# Designing a minibinder against a DUF5655 domain-containing protein

The target is a DUF5655 domain-containing protein from Mycobacteriaceae.

Target sequence: MTVVDDWQRTCSEFRIEEIWTGVFASGFGEVGDGRSFSFHTEQHRLVVDIYRPRLAGPVPHDEDVVARGSRHLFEIDVTDERSLAAAVRDVVSGLTR

Starting minibinder: SKRRAVEALKRGEPTVYEAEGIDFVLLRLPSGRIHVAWRYAETKEVLKAVILPYKAPAEGLEEVFDAIIEYYLEEVRRQ

Structure prediction before any mutation:
């Protein structure tokens, strides 16, 4: 068995660190491989941006985004934290395969 | 005002800063990350809300505030 602490933390630990529910849901999290992501709602879609590991400044620019994905909000209850988190996980998973 | 907004950010209190017909609703979270929402000042229609990945220490918040407002005002102008 491999040493579990570093490898599992680096490779397997998707997490959402900040999550705001509601019509204008938004948040921030970690993919699990050193990249971070943000999400927000825009024009009836859930939008996810995945960032390169080190940002130069306080505001991410287009050059910092290494992947972007979205999905329609039709069947996502953005007022429910678990529903929103599951949708975010799905989009991130699709972008990181 | 900018000074009032920056002081609110330092205290982790919500604040609204208006520029060019846009309300910027700002909050510095316990993590140091800043939640930014902007809306039309007249109608209160929210255009977008994001949590920025940068962890902003209390020192230097004025420069961070300037960077946020300048970037997102420019984004609004492009629309």
């Amino acid at each position: 068995m491999t040493v579990v602490d570093d490898w599992q933390r680096t490779c397997s630990e998707f997490r959402i660190e900040e999550i705001w529910t509601g019509v204008f849901a938004s948040g921030f999290g970690e993919v699990g491989d050193g990249r971070s992501f943000s999400f927000h709602t825009e024009q009836h879609r859930l939008v996810v941006d995945i960032y390169r590991p080190r940002l130069a400044g306080p505001v991410p620019h287009d050059e910092d985004v290494v992947a972007r994905g979205s999905r329609h909000l039709f069947e996502i209850d953005v007022t429910d934290e678990r529903s929103l988190a599951a949708a975010v996980r799905d989009v991130v998973s699709g972008l990181t395969r | 005002s900018k000074r009032r907004a920056v002081e609110a950010l330092k205290r982790g209190e919500p604040t609204v800063y208006e520029a060019e017909g846009i309300d910027f609703v700002l909050l510095r979270l316990p993590s140091g990350r800043i939640h930014v929402a902007w809306r039309y000042a007249e109608t209160k229609e929210v255009l977008k809300a994001v949590i920025l990945p940068y962890k902003a220490p209390a020192e230097g918040l004025e420069e961070v505030f300037d960077a946020i407002i300048e970037y997102y005002l420019e984004e609004v102008r492009r629309q």

All structures and binding effects described here are computed predictions, not measurements.

1. I51N changes a binder strand residue that rests against the target's E18 and G27. The variant is predicted to lose much of its affinity, and the starting design remains the current lead. No reliable bound arrangement emerges for the asparagine variant. Isoleucine probably supplies close nonpolar packing that a polar amide cannot reproduce.

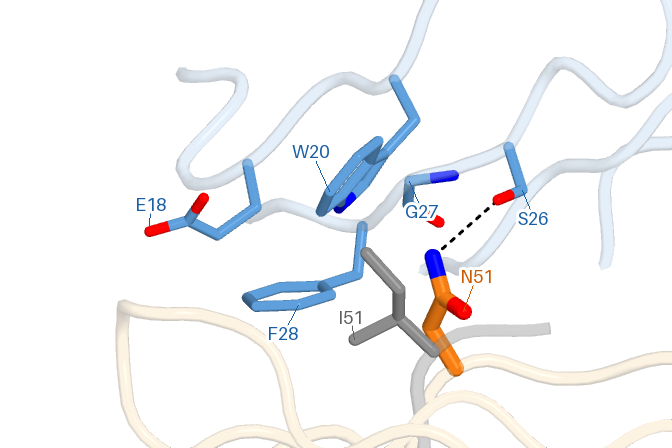
I51N beside target E18, W20, S26, G27 and F28, with the old side chain gray, the new one orange and the target's residues blue. Only one of the repeated predictions is pictured each time, with dashes for its possible hydrogen bonds; the text counts only contacts that most of the models share.

2. H35R replaces a strand histidine that lies against target W20 and hydrogen-bonds to S26. With this replacement, binding is predicted to be far better, and the variant becomes the current lead. Arginine keeps those interactions and adds a hydrogen bond to the target's F24 backbone, while binder R33 settles against target E18 and binder I51 against S26. Its length and flat guanidinium group seem to let it cover the tryptophan and still reach the backbone.

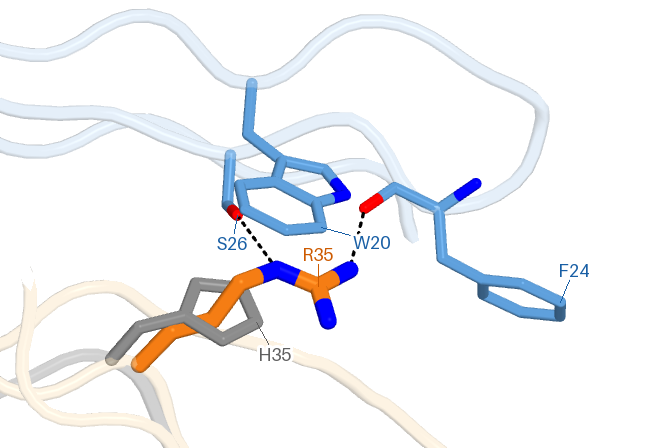
H35R with target W20, F24 and S26.

3. A67G removes a helical methyl group that only grazes target P58 and V59. Against the current lead, predicted binding is much weaker. Glycine retains a marginal contact with V59 alone. So small a contact change hardly explains the loss; glycine may instead loosen the helix that faces this target loop.

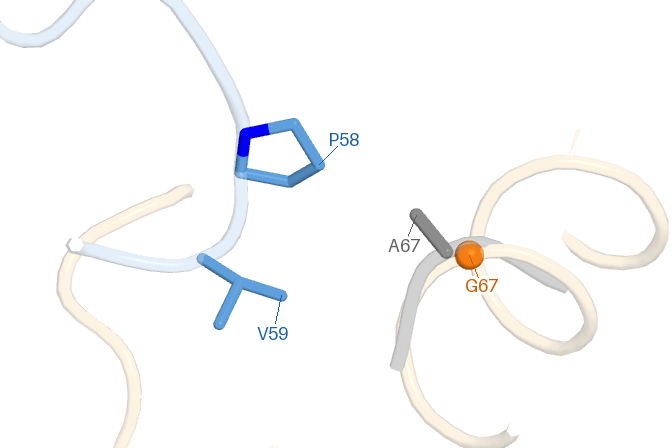
A67G with target P58 and V59.

4. Y54F takes the hydroxyl off a loop tyrosine that sits against target P58. The predicted effect is weaker binding. Phenylalanine still meets the proline, so the contacts offer no clear explanation. The hydroxyl may help position the binder's loop or suit a partly exposed site.

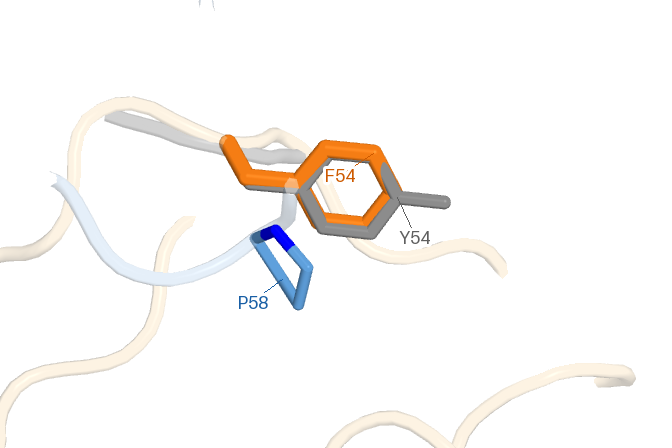
Y54F with target P58.

5. A49Y enlarges a strand alanine that lightly brushes target F24, A25, S26 and H40. The variant is expected to lose a great deal of affinity. Tyrosine presses against all of these and T41, and hydrogen-bonds to the V23 backbone and to both the backbone and side chain of T41. However, binder K48 loses its salt bridge to target E42 and comes near the target's positively charged R68, and binder V50 leaves target H40. The ring apparently makes room for itself by displacing its neighbours.

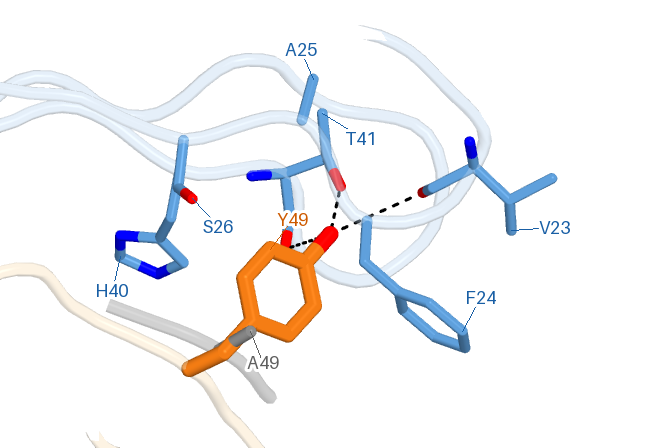
A49Y with target V23, F24, A25, S26, H40 and T41.

6. L52F alters a loop leucine at the fringe of target P58, V59 and P60. If it is made, binding is expected to be far poorer. Phenylalanine packs more fully against V59 and P60, but binder Y72 loses its hold on V59. The added bulk probably crowds the space between the binder's helix and the target loop.

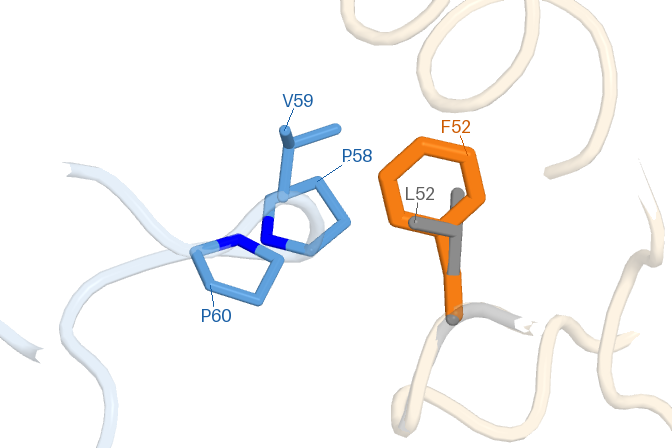
L52F with target P58, V59 and P60.

7. Y54K returns to the tyrosine on target P58, this time with a flexible, charged side chain. Compared with the current lead, modelled binding is weaker. Lysine leaves P58, lies along target L55 and G57, and hydrogen-bonds to the L55 backbone, while binder P53 picks up target Y51. Taken with Y54F, this suggests that the site favors the whole tyrosine, ring and hydroxyl together.

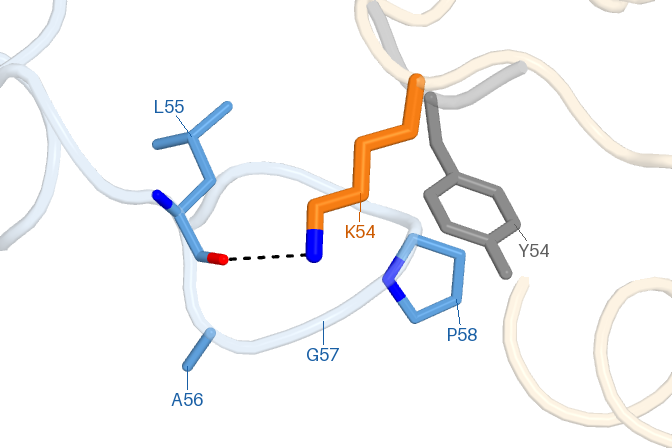
Y54K with target L55, A56, G57 and P58.

8. K48E reverses the charge of a strand lysine that lies against target H40 and E42 and forms a salt bridge with the latter. The predicted effect is much weaker binding. Glutamate hydrogen-bonds to H40 but puts a negative charge beside E42. Farther away, binder S31 and R33 both release target E18. Exchanging attraction for repulsion probably shifts the binder across the site.

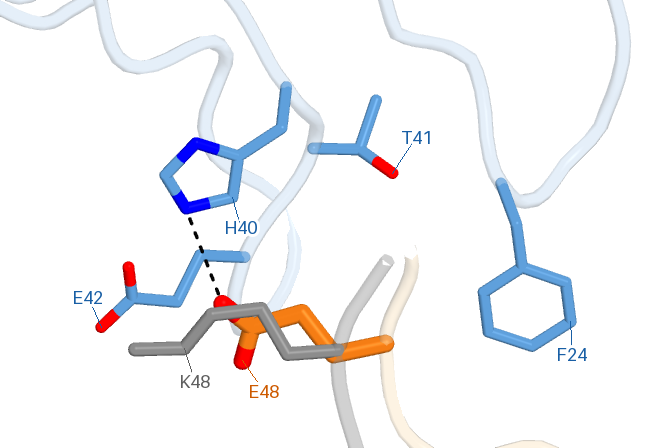
K48E with target F24, H40, T41 and E42.

9. I69L swaps isomers at a helix position that makes no persistent contact with the target. The variant is predicted to lose affinity. Leucine stays out of the interface too, yet binder R35 loses its hydrogen bond to target S26, and binder I68 comes against target V59. Any effect is presumably indirect, perhaps through altered packing within the binder.

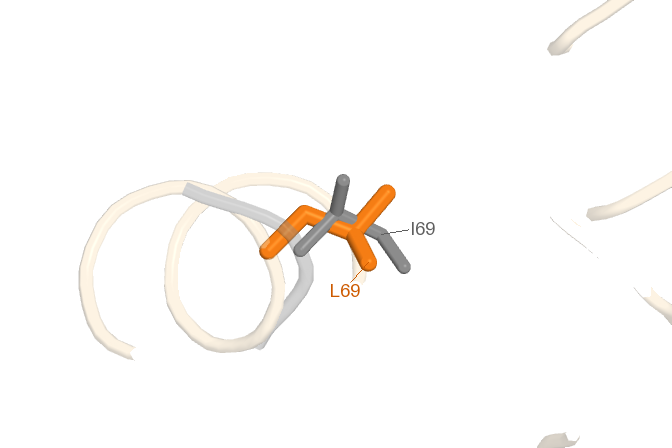
I69L, with no target residue near enough to be drawn.

10. S31A removes a loop hydroxyl that hydrogen-bonds to target E18. With alanine here, binding is expected to be poorer. The position loses touch with the target, binder R33 gives up its packing and salt bridge with E18, and binder Y72 leaves V59. New contacts from binder P53, Y54 and Y71 do not appear to compensate. Serine may hold the glutamate where R33 can engage it.

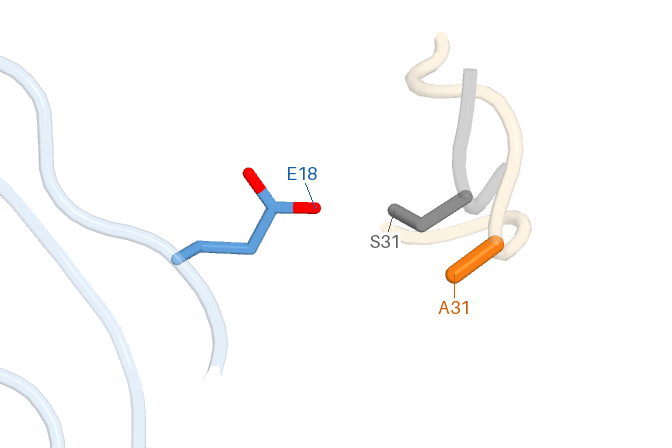
S31A with target E18.

11. R35W puts a large aromatic in place of the arginine that covers target W20 and hydrogen-bonds to S26 and the F24 backbone. Relative to the current lead, predicted binding is far weaker. Tryptophan bonds to S26 and rests on F24, but loses W20 and the backbone hydrogen bond, and binder I51 comes off target E18. Like the original histidine, the ring seems unable to match arginine's combination of reach and hydrogen bonding.

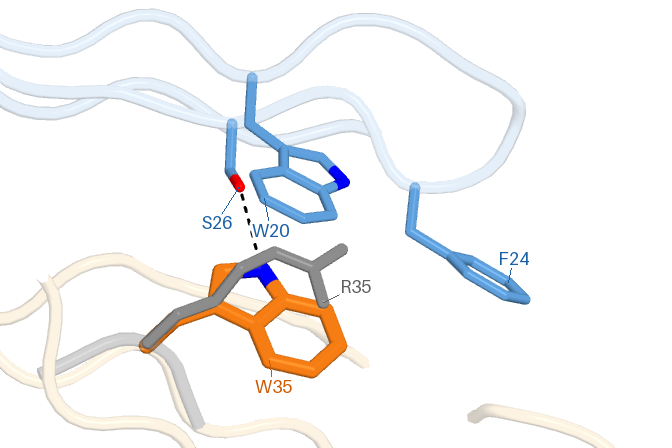
R35W with target W20, F24 and S26.

12. R33K keeps the charge of a strand arginine that forms salt bridges with target E17 and E18 and lies against E18 and F28. The computed effect is a large drop in binding strength. Lysine retains only the F28 contact, and binder S31 and I51 also lose E18. Positive charge alone appears insufficient: the broad guanidinium can probably span neighbouring carboxylates in a way that lysine's amine cannot.

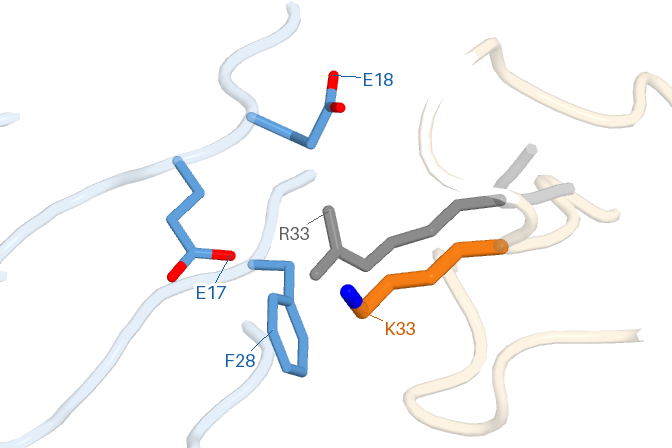
R33K with target E17, E18 and F28.

13. R35P introduces proline where arginine engages target W20, F24 and S26. The variant is expected to lose much of its affinity. The modelling finds no convincing placement on the target. Proline lacks both arginine's reach and a backbone NH, so it probably disturbs the strand as well as removing the side-chain interactions.

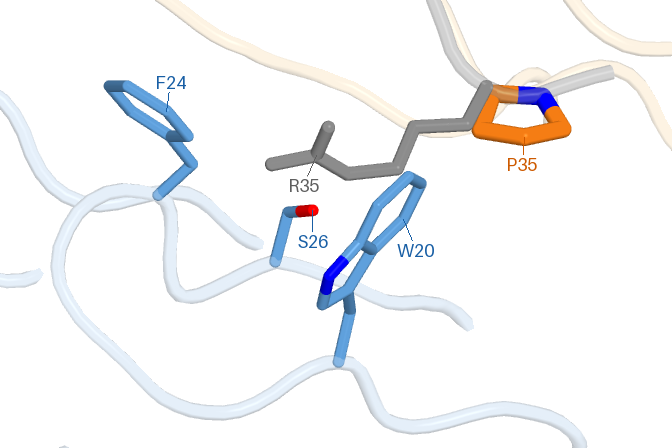
R35P with target W20, F24 and S26.

14. Y71K replaces a helical tyrosine that rests on target V59 and H61. If it is made, binding is predicted to be better, and this variant, which also carries H35R, becomes the current lead. Lysine gives up H61 but keeps V59 and forms a salt bridge with target D62. Its aliphatic stem seems to cover the valine adequately while its tip reaches a charge that tyrosine left unpaired.

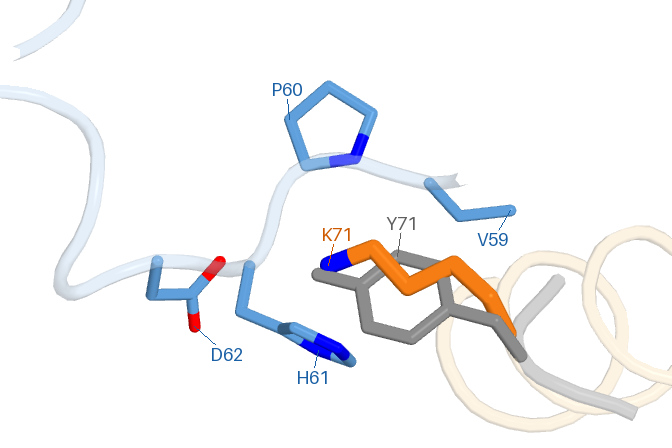
Y71K with target V59, P60, H61 and D62.

15. L29A shortens a strand leucine that now leans on target W20. Against the current lead, computed binding is weaker. Alanine makes no lasting contact with the target, which probably leaves part of the tryptophan's nonpolar surface uncovered.

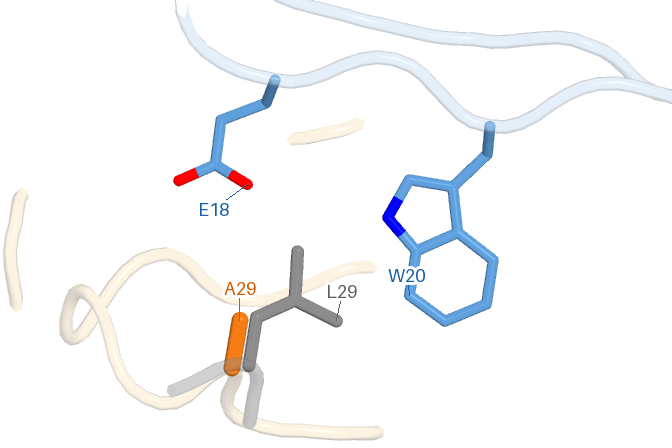
L29A with target E18 and W20.

16. E42R reverses the charge of the binder's own E42, a loop residue with no sustained target contact. Binding is predicted to be neither stronger nor weaker, and the replacement is not carried forward. Arginine finds no partner on the target either, so the charge here appears to matter little.

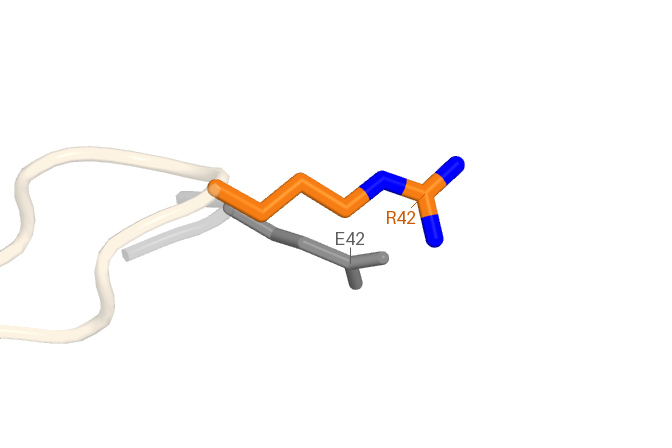
Binder replacement E42R, with no target residue near enough to be drawn.

17. L27I moves the branch point of a strand leucine that packs against target W20. The variant is expected to keep about the affinity of the current lead, which stays unchanged. Isoleucine only skims W20, so this position seems to tolerate looser contact from a similarly sized hydrophobic residue.

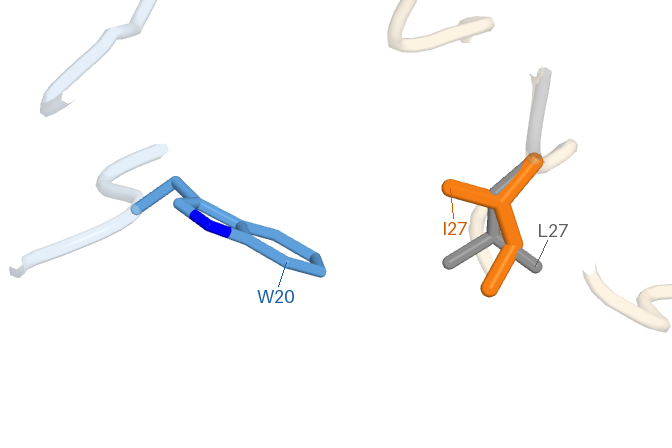
L27I with target W20.

The best design overall is H35R/Y71K, which has a confidently modelled interface and is predicted to bind far better than the starting design.

Final minibinder: SKRRAVEALKRGEPTVYEAEGIDFVLLRLPSGRIRVAWRYAETKEVLKAVILPYKAPAEGLEEVFDAIIEKYLEEVRRQ

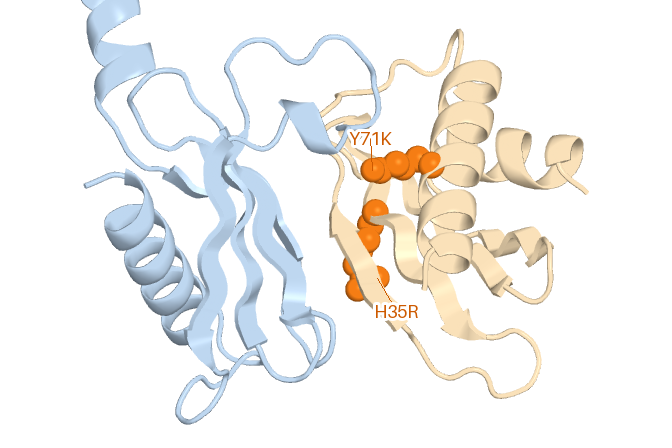
The final complex, with the target pale blue, the binder pale orange and the side chains that differ from the start shown as orange spheres.

Against the target's strands, the predictions favor arginine at binder position 33, paired with target E17 and E18 and supported by binder S31, and arginine at 35, covering target W20 while bonding to S26 and the F24 backbone. They also favor nonpolar packing from binder I51 on target E18, S26 and G27, and from binder L29 on W20, with either leucine or isoleucine at 27. Binder position 48 does best with its positive lysine beside target E42.

Along the target's P58 to D62 segment, the predictions favor tyrosine at binder position 54, against the proline, and lysine at 71, crossing V59 to reach D62. Binder P53, V64 and Y72 also pack in this region, though they were not varied.

The predictions disfavor aromatic bulk at binder positions 49 and 52, tryptophan or proline at 35, lysine at 33, asparagine at 51 and a negative charge at 48. They also favor leaving the helical A67 and I69 in place, despite little or no target contact. Added contacts appear to help only when the surrounding interactions survive.